The target was a CheW-like domain-containing protein from Pseudomonadota. Its site combined strands and the loops around them with a stretch near the C-terminus, and a helical minibinder of 65 residues was modelled against it. All structures and binding outcomes here were computed, and none was measured.

Target sequence: MSKRFNLREFQQSVLDRMQAQAAGGGSRVSTLGVQVGDESWLVDMADINEVMSPPPLTRVPLTKPWYCGVANVRGNLYSIVDISLYNGGAEIPHEGQSRVLLLGQKFAFNAGLLVSRVLGLRNATEWERTEQDGKVLLRDGSGQVWHKLEIAQLLQQPEFLQIGA

Starting binder: PDEEIERLAEKFKPILKEPAPNKEELKEMITEFTNYMVSSGKLSEEEIKIFLGFVRAAEEYAKEL

Folding the sequences together gives this model.
């Protein structure tokens, strides 16, 4: 930030503006749709680093049922959490269509969320939004109800870090 | 790789018993170490193996409680 023009920052800001402009007519896909048990959920793409098949897990003793274990993903150790069990639902199989959402590095906590399957990108900017007890529900054009998964809120829940049983 | 983790687990077993934790203390040790490791960013292969050795030793000790 000296007296010198930072070319890289300028080029990046131009690219950001071009990408926003290419999104066009005020419509932009920013969320990933996932299935958690029999519920449909939305997760901001900005909060996800990667989507992968469930990796090999090492179980950790004396942990909650929703704590699946740890995984080494290319030299980073991740806590893998069954998000259905965490929310009081049924266990998600670790085979088939299930996937793990690796959280973005901005959270400084390596976690992966096991979901029942990935439904694809959704543009929810025009969906009807309601809030109930601090939780966000969205209704798409077909009348399907979606739950918003707020990663920052999840990580701030004391229960999420209390893996011991 | 499993062989090295087992060797590290053997190193942890006597350390875990000086003094031997009760079940609640062991649960807290596991929780704190696990959360520390996943919040530490990129780890070396050795650091990961040390943690996995701890997990293996803790698993065996937990069977005694």
């Amino acid at each position: 930030m000296s007296k010198r023009f930072n070319l890289r920052e300028f080029q990046q800001s131009v690219l950001d503006r071009m990408q926003a402009q290419a999104a066009g007519g005020g419509s932009r896909v920013s969320t990933l749709g996932v299935q958690v048990g029999d519920e449909s959920w939305l997760v901001d793409m900005a909060d996800i680093n990667e989507v992968m098949s469930p990796p090999p897990l090492t179980r950790v003793p004396l942990t909650k049922p929703w704590y699946c274990g740890v995984a080494n993903v290319r030299g980073n150790l991740y806590s893998i959490v069954d998000i259905s069990l965490y929310n009081g639902g049924a266990e998600i199989p670790h085979e088939g269509q299930s996937r793990v959402l690796l959280l973005g590095q901005k959270f400084a906590f390596n976690a992966g969320l096991l979901v029942s399957r990935v439904l694809g990108l959704r543009n929810a900017t025009e969906w009807e939004r309601t809030e109930q007890d601090g939780k966000v529900l969205l209704r798409d054009g077909s009348g399907q109800v979606w739950h918003k998964l707020e990663i920052a809120q999840l990580l701030q829940q004391p229960e999420f870090l209390q893996i011991g049983a | 790789p499993d062989e090295e983790i087992e060797r590290l687990a053997e190193k942890f077993k006597p350390i875990l018993k000086e003094p031997a934790p009760n079940k609640e203390e062991l649960k807290e040790m596991i929780t704190e170490f696990t959360n520390y490791m996943v919040s530490s960013g990129k780890l070396s292969e050795e650091e990961i193996k040390i943690f996995l050795g701890f997990v293996r030793a803790a698993e065996e000790y937990a069977k005694e409680l």

Initially, the binder's second helix ran past the target's Pro61, Leu62, Ile163 and Phe109 to the strand bearing Leu77. A binder loop passed the target's Gly75, and the third helix faced its Val70 and Thr58. Each variant changed the binder and was compared with the baseline, the best design up to that point.

With leucine in place of Thr34, histidine in place of Lys42 and glutamate in place of Val55, predicted binding was much weaker. Thr34 had rested against the target's Ile163, while Lys42 grazed its Gly75 and Asn76, and Val55 its Thr58 to Pro61 loop. The variant could not be placed reliably, and no single change could be blamed.

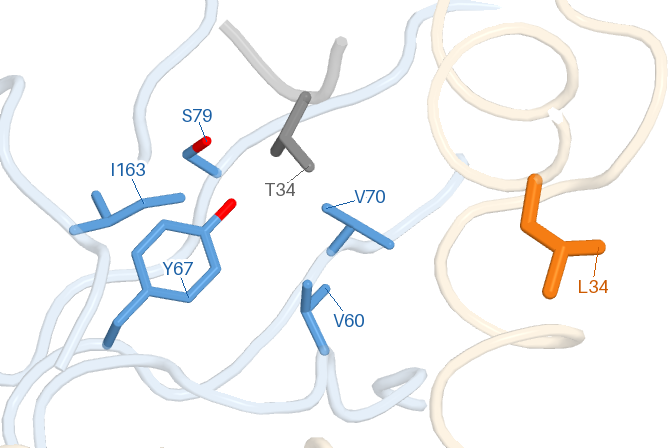
Leucine (orange) in place of Thr34 (gray), overlaid on the earlier pose, with the target's Val60, Tyr67, Val70, Ser79 and Ile163 in blue. These views use one predicted model apiece and draw its polar contacts as dashes; the description keeps to bonds found in a majority of the models.

For isoleucine in place of Lys42 alone, the computed result was a large loss. This loop lysine had only brushed the target's Gly75 and Asn76, yet without it no dependable binding arrangement emerged. Such light contact explained little, though a branched, nonpolar side chain may have suited the loop poorly.

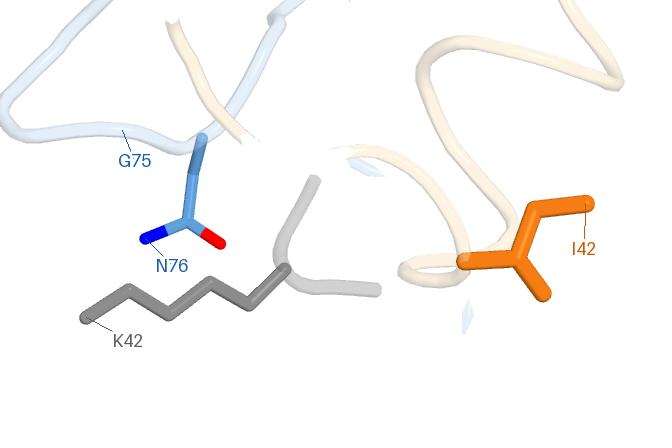
Isoleucine in place of Lys42, overlaid on the earlier pose, with the target's Gly75 and Asn76.

Tyrosine in place of Lys23, glutamine in place of Asn35 and alanine in place of Leu43 were together predicted to be strongly unfavorable. Lys23 had lain against the target's Leu62, Asn35 had met its Phe109 and hydrogen-bonded to its Leu161 backbone, and Leu43 had made a backbone bond with its Gly75. The binder moved, and none of the replacements kept a lasting contact. Its Ile30 also left the target's Pro61 and Leu62, suggesting a disturbance along the whole helix.

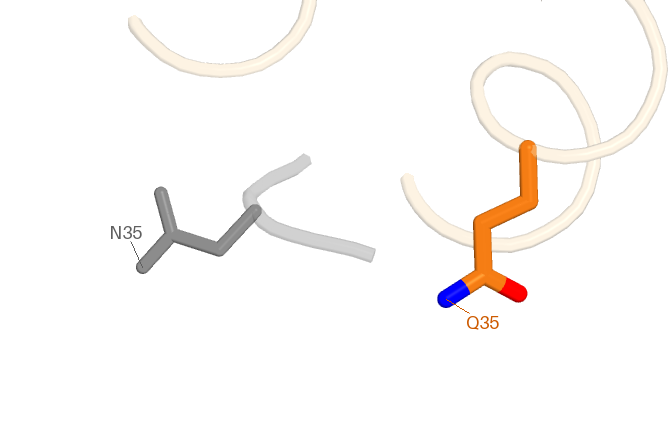
Glutamine in place of Asn35, with the old binder overlaid on the new pose.

For serine in place of Phe51, the prediction was far worse. The ring had projected from the third helix onto the target's Val70 and Leu77, and the variant had no trustworthy placement. A small, polar serine probably could not cover this hydrophobic patch.

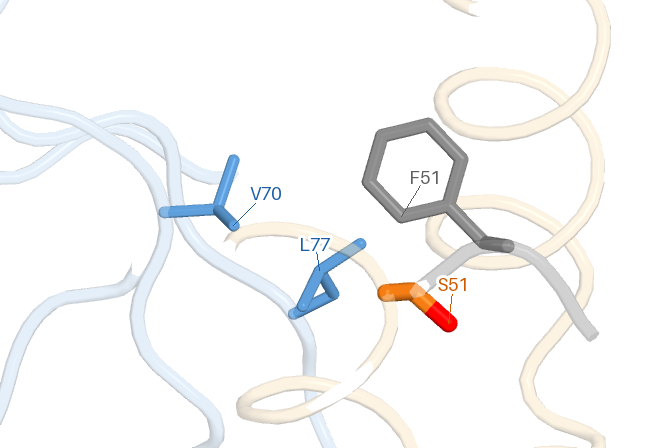
Serine in place of Phe51, overlaid on the earlier pose, with the target's Val70 and Leu77.

Phenylalanine in place of Leu26, glycine in place of Asn35 and isoleucine in place of Val38 were estimated to diminish binding sharply. Leu26 had touched the target's Leu62, and Val38 had nestled among its Leu77, Tyr78, Ser79, Phe109 and Asn110. The modelled complex became uncertain. Crowding was one possible cause; another was glycine, which destabilizes helices and lacks Asn35's hydrogen-bonding side chain.

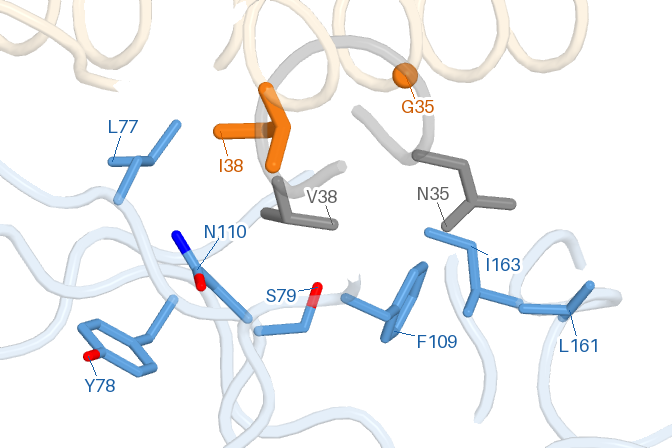
Isoleucine in place of Val38 and glycine in place of Asn35, overlaid on the earlier pose, with target residues including Leu77, Phe109 and Leu161.

With alanine in place of Val38, glutamine in place of Glu59 and aspartate in place of Ala62, predicted affinity held roughly steady. Ala38 retained only the target's Phe109 and a backbone bond to its Asn110. Gln59 stayed beside the target's Pro61 and added a hydrogen bond to its Arg59 backbone, while Asp62 touched the target's Pro61 instead of its Leu62. Gains may have offset losses, and the baseline stood.

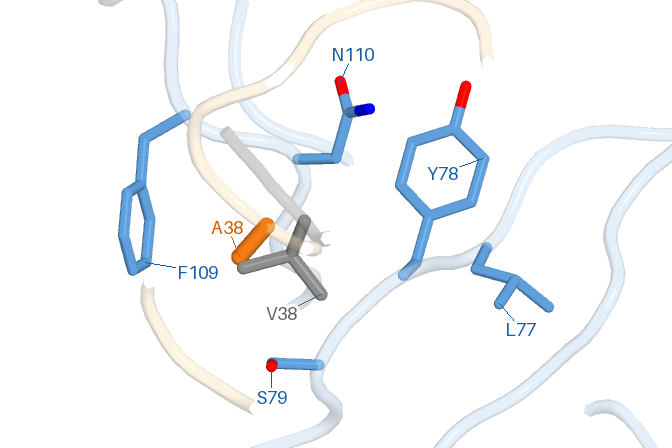
Alanine in place of Val38, with the target's Leu77, Tyr78, Ser79, Phe109 and Asn110.

Binding with tyrosine in place of Phe51 was predicted to be stronger, and this variant became the baseline. Tyrosine covered the target's Val70 and Leu77 just as phenylalanine had. Keeping the ring presumably preserved the hydrophobic fit, but no new contact explained the benefit of the hydroxyl.

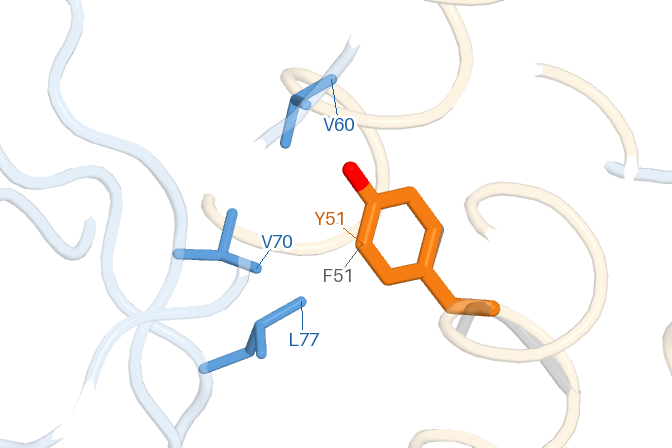
Tyrosine in place of Phe51, with the old binder overlaid on the new pose and the target's Val60, Val70 and Leu77.

For tyrosine in place of Leu52, the modelled result was a large loss. Leucine had leaned on the target's Thr58, whereas tyrosine found no stable partner. The binder repositioned, parting its Lys23 from the target's Leu62 and its Val38 from the target's Leu77. The rigid ring may have been too bulky here.

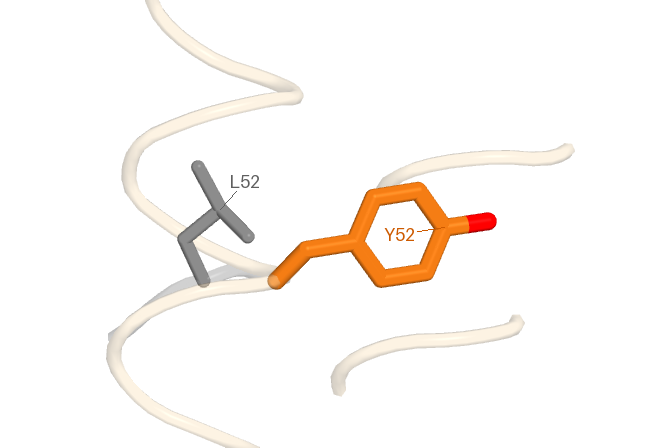
Tyrosine in place of Leu52, with the old binder overlaid on the new pose.

Threonine in place of Val38, with aspartate in place of Glu45, was unfavorable in the prediction. Threonine, similar in shape to valine, kept most of its contacts and added a hydrogen bond to the target's Ser79. Binder position 45 stayed clear of the target, and Asn35 lost touch with the target's Phe109. Aspartate's low helix propensity could have contributed, but the contacts did not settle the cause.

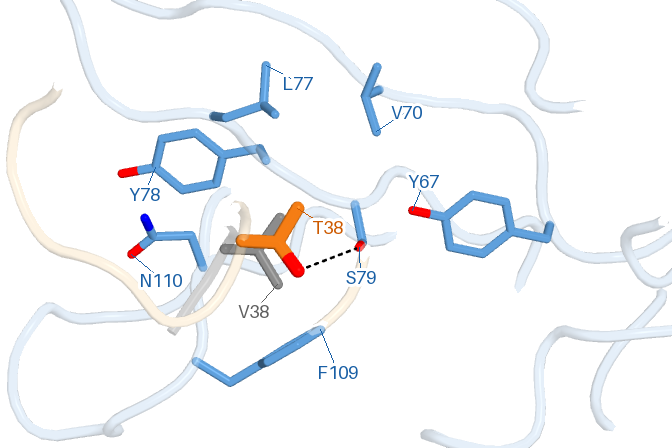
Threonine in place of Val38, with target residues including Leu77, Ser79, Phe109 and Asn110.

For methionine in place of Thr31, serine in place of Val38 and tryptophan in place of Tyr51, the computed verdict was far worse. Met31 kept the target's Ile163 and reached its Gln162, but lacked threonine's hydrogen bond to its Gly164 backbone. Ser38 bonded to the target's Ser79 while giving up its Leu77 and Tyr78. Trp51 spread beyond the old patch to the target's Thr58 and Val60, so a broader reach did not guarantee a better design.

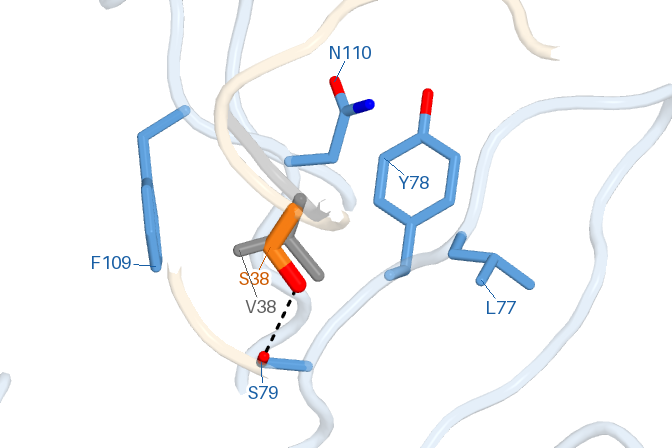
Serine in place of Val38, with the target's Leu77, Tyr78, Ser79, Phe109 and Asn110.

Methionine in place of Gly41 and leucine in place of Ala62 were estimated to leave binding about the same. Glycine had skimmed the target's Asn76 and Asn110, whereas methionine met its Ala108. The binder's new leucine touched the target's Pro61 as well as its Leu62. However, the binder's loop lost hydrogen bonds to the backbone of the target's Arg74 and Gly75, perhaps cancelling the added nonpolar contact. Neither change was kept.

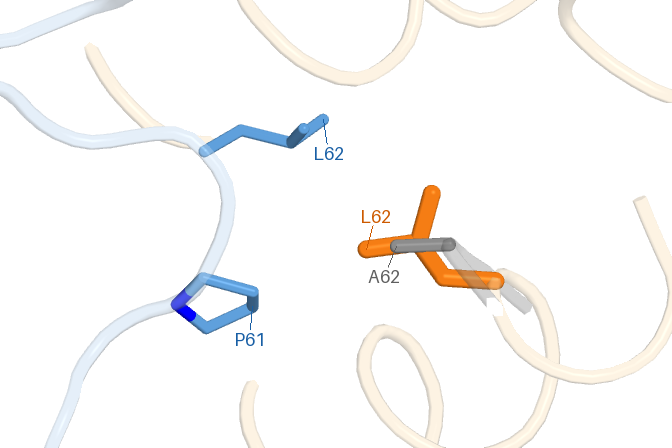
Leucine in place of the binder's Ala62, with the target's Pro61 and Leu62.

With glutamate in place of Pro19, threonine in place of Val38 and tyrosine in place of Ile48, predicted affinity improved, and all three entered the baseline. Binder position 19 lay in a loop off the interface. Thr38 filled valine's niche and gained a further hydrogen bond to the target's Asn110. Where Ile48 had met the target's Gly75, Tyr48 lay against its Asn72 and Leu77, a mixed polar and nonpolar surface plausibly suited to tyrosine. Since Thr38 had also appeared in a losing variant, its own value remained unclear.

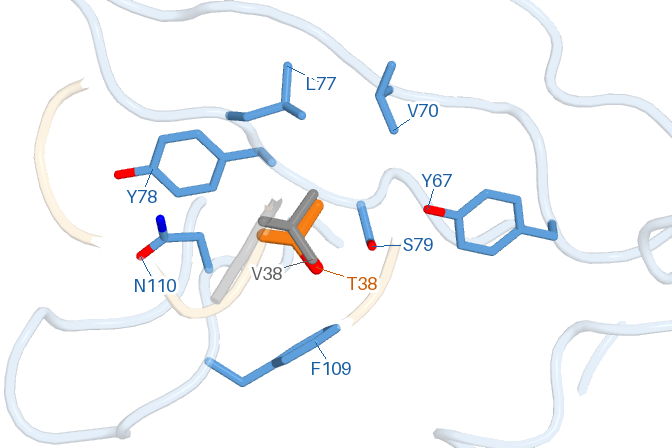
Threonine in place of Val38, with target residues including Tyr78, Ser79, Phe109 and Asn110.

Binding with lysine in place of Pro14 and lysine in place of Ser40 was computed to be stronger, and both were carried forward. Binder position 14, in the first helix, did not engage the target, and Lys40 kept serine's backbone hydrogen bond to the target's Asn110. The binder's Thr31 lost its bond to the target's Gly164, and Tyr51 left the target's Val70, so contacts did not explain the gain. Removing a proline may have steadied the first helix.

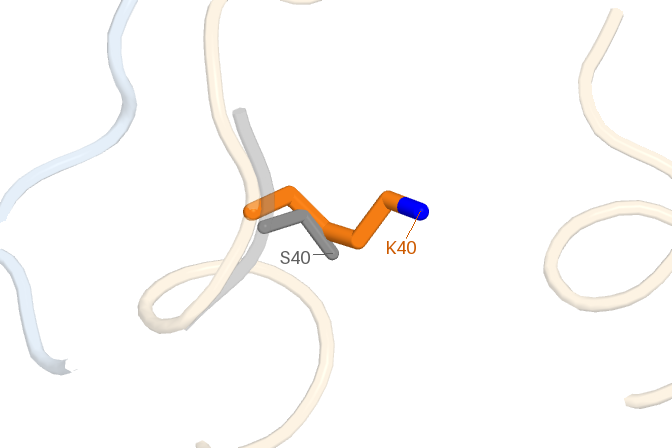
Lysine in place of Ser40 on the binder.

For proline in place of Tyr51, the predicted result was a large loss. Tyrosine had still covered the target's Leu77, and without it no credible complex was obtained. Proline both removed the aromatic ring and probably disrupted the third helix.

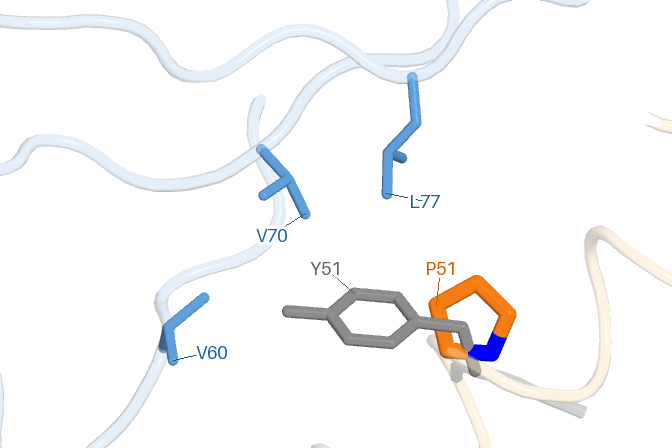
Proline in place of Tyr51, with the target's Val60, Val70 and Leu77.

Tyrosine in place of Met37, with leucine in place of Glu59, was modelled as strongly unfavorable. Like methionine, Tyr37 only grazed the target's Leu77, while Leu59 sat more firmly on its Pro61 than glutamate had. Meanwhile the binder's Asn35 lost its bond to the target's Leu161 backbone, and Thr38 withdrew from the target's Tyr78 and Ser79. Those losses apparently outweighed the peripheral gain.

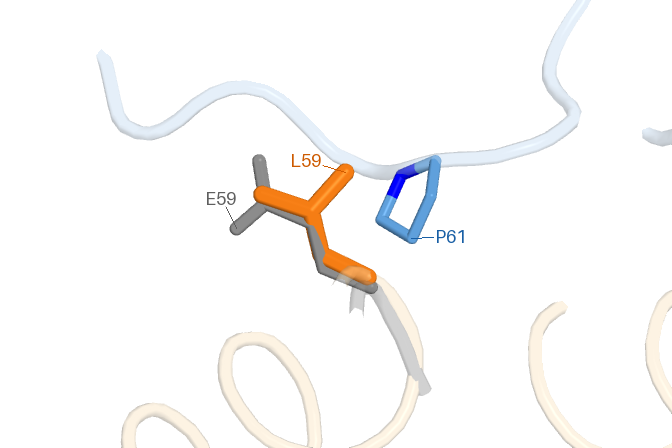
Leucine in place of Glu59, with the target's Pro61.

For arginine in place of Lys27, the prediction showed essentially no difference, and lysine stayed. Lysine had spanned the target's Leu62 and Ala165; arginine kept Ala165 and exchanged Leu62 for Gly164. Either long, positively charged side chain seemed acceptable in this part of the second helix.

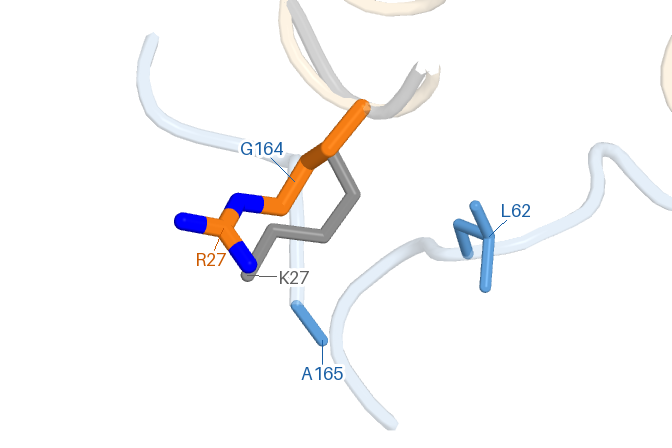
Arginine in place of Lys27, with the old binder overlaid on the new pose and the target's Leu62, Gly164 and Ala165.

The best design overall carried Lys14, Glu19, Thr38, Lys40, Tyr48 and Tyr51. It was predicted to bind far better than the starting binder, with a confidently modelled interface.

Final binder: PDEEIERLAEKFKKILKEEAPNKEELKEMITEFTNYMTSKGKLSEEEYKIYLGFVRAAEEYAKEL

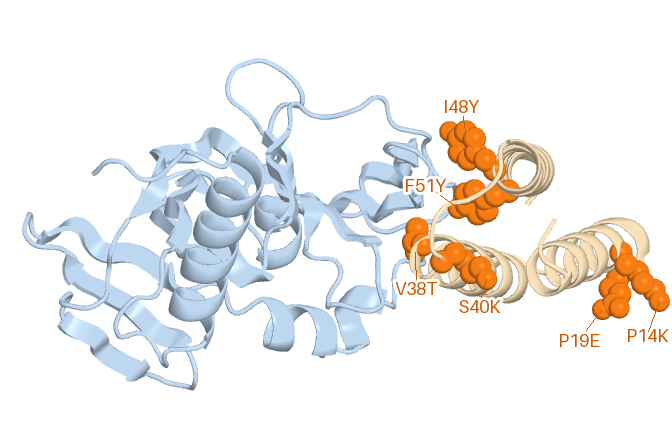
The final complex, with the target in pale blue, the binder in pale orange and side chains differing from the start as orange spheres.

The predictions favored an aromatic ring at binder position 51 over the target's Leu77, preferably tyrosine, with Tyr48 nearby as part of a successful combination. Position 38 suited a compact side chain, valine or threonine, between the target's Leu77 and Phe109. Along the second helix, Lys23, Leu26, Lys27 and Ile30 supplied nonpolar surface around the target's Leu62, Thr31 and Thr34 met its Ile163, and Asn35 bonded to its Leu161 backbone. The binder's loop added backbone hydrogen bonds from positions 40 and 43 to the target's Asn110 and Gly75.

The clearest changes to avoid, each predicted to be damaging alone, were serine or proline at binder position 51, isoleucine in place of Lys42 and tyrosine in place of Leu52. Extra nonpolar contact from binder positions 59 and 62 brought no predicted gain in the combinations tried.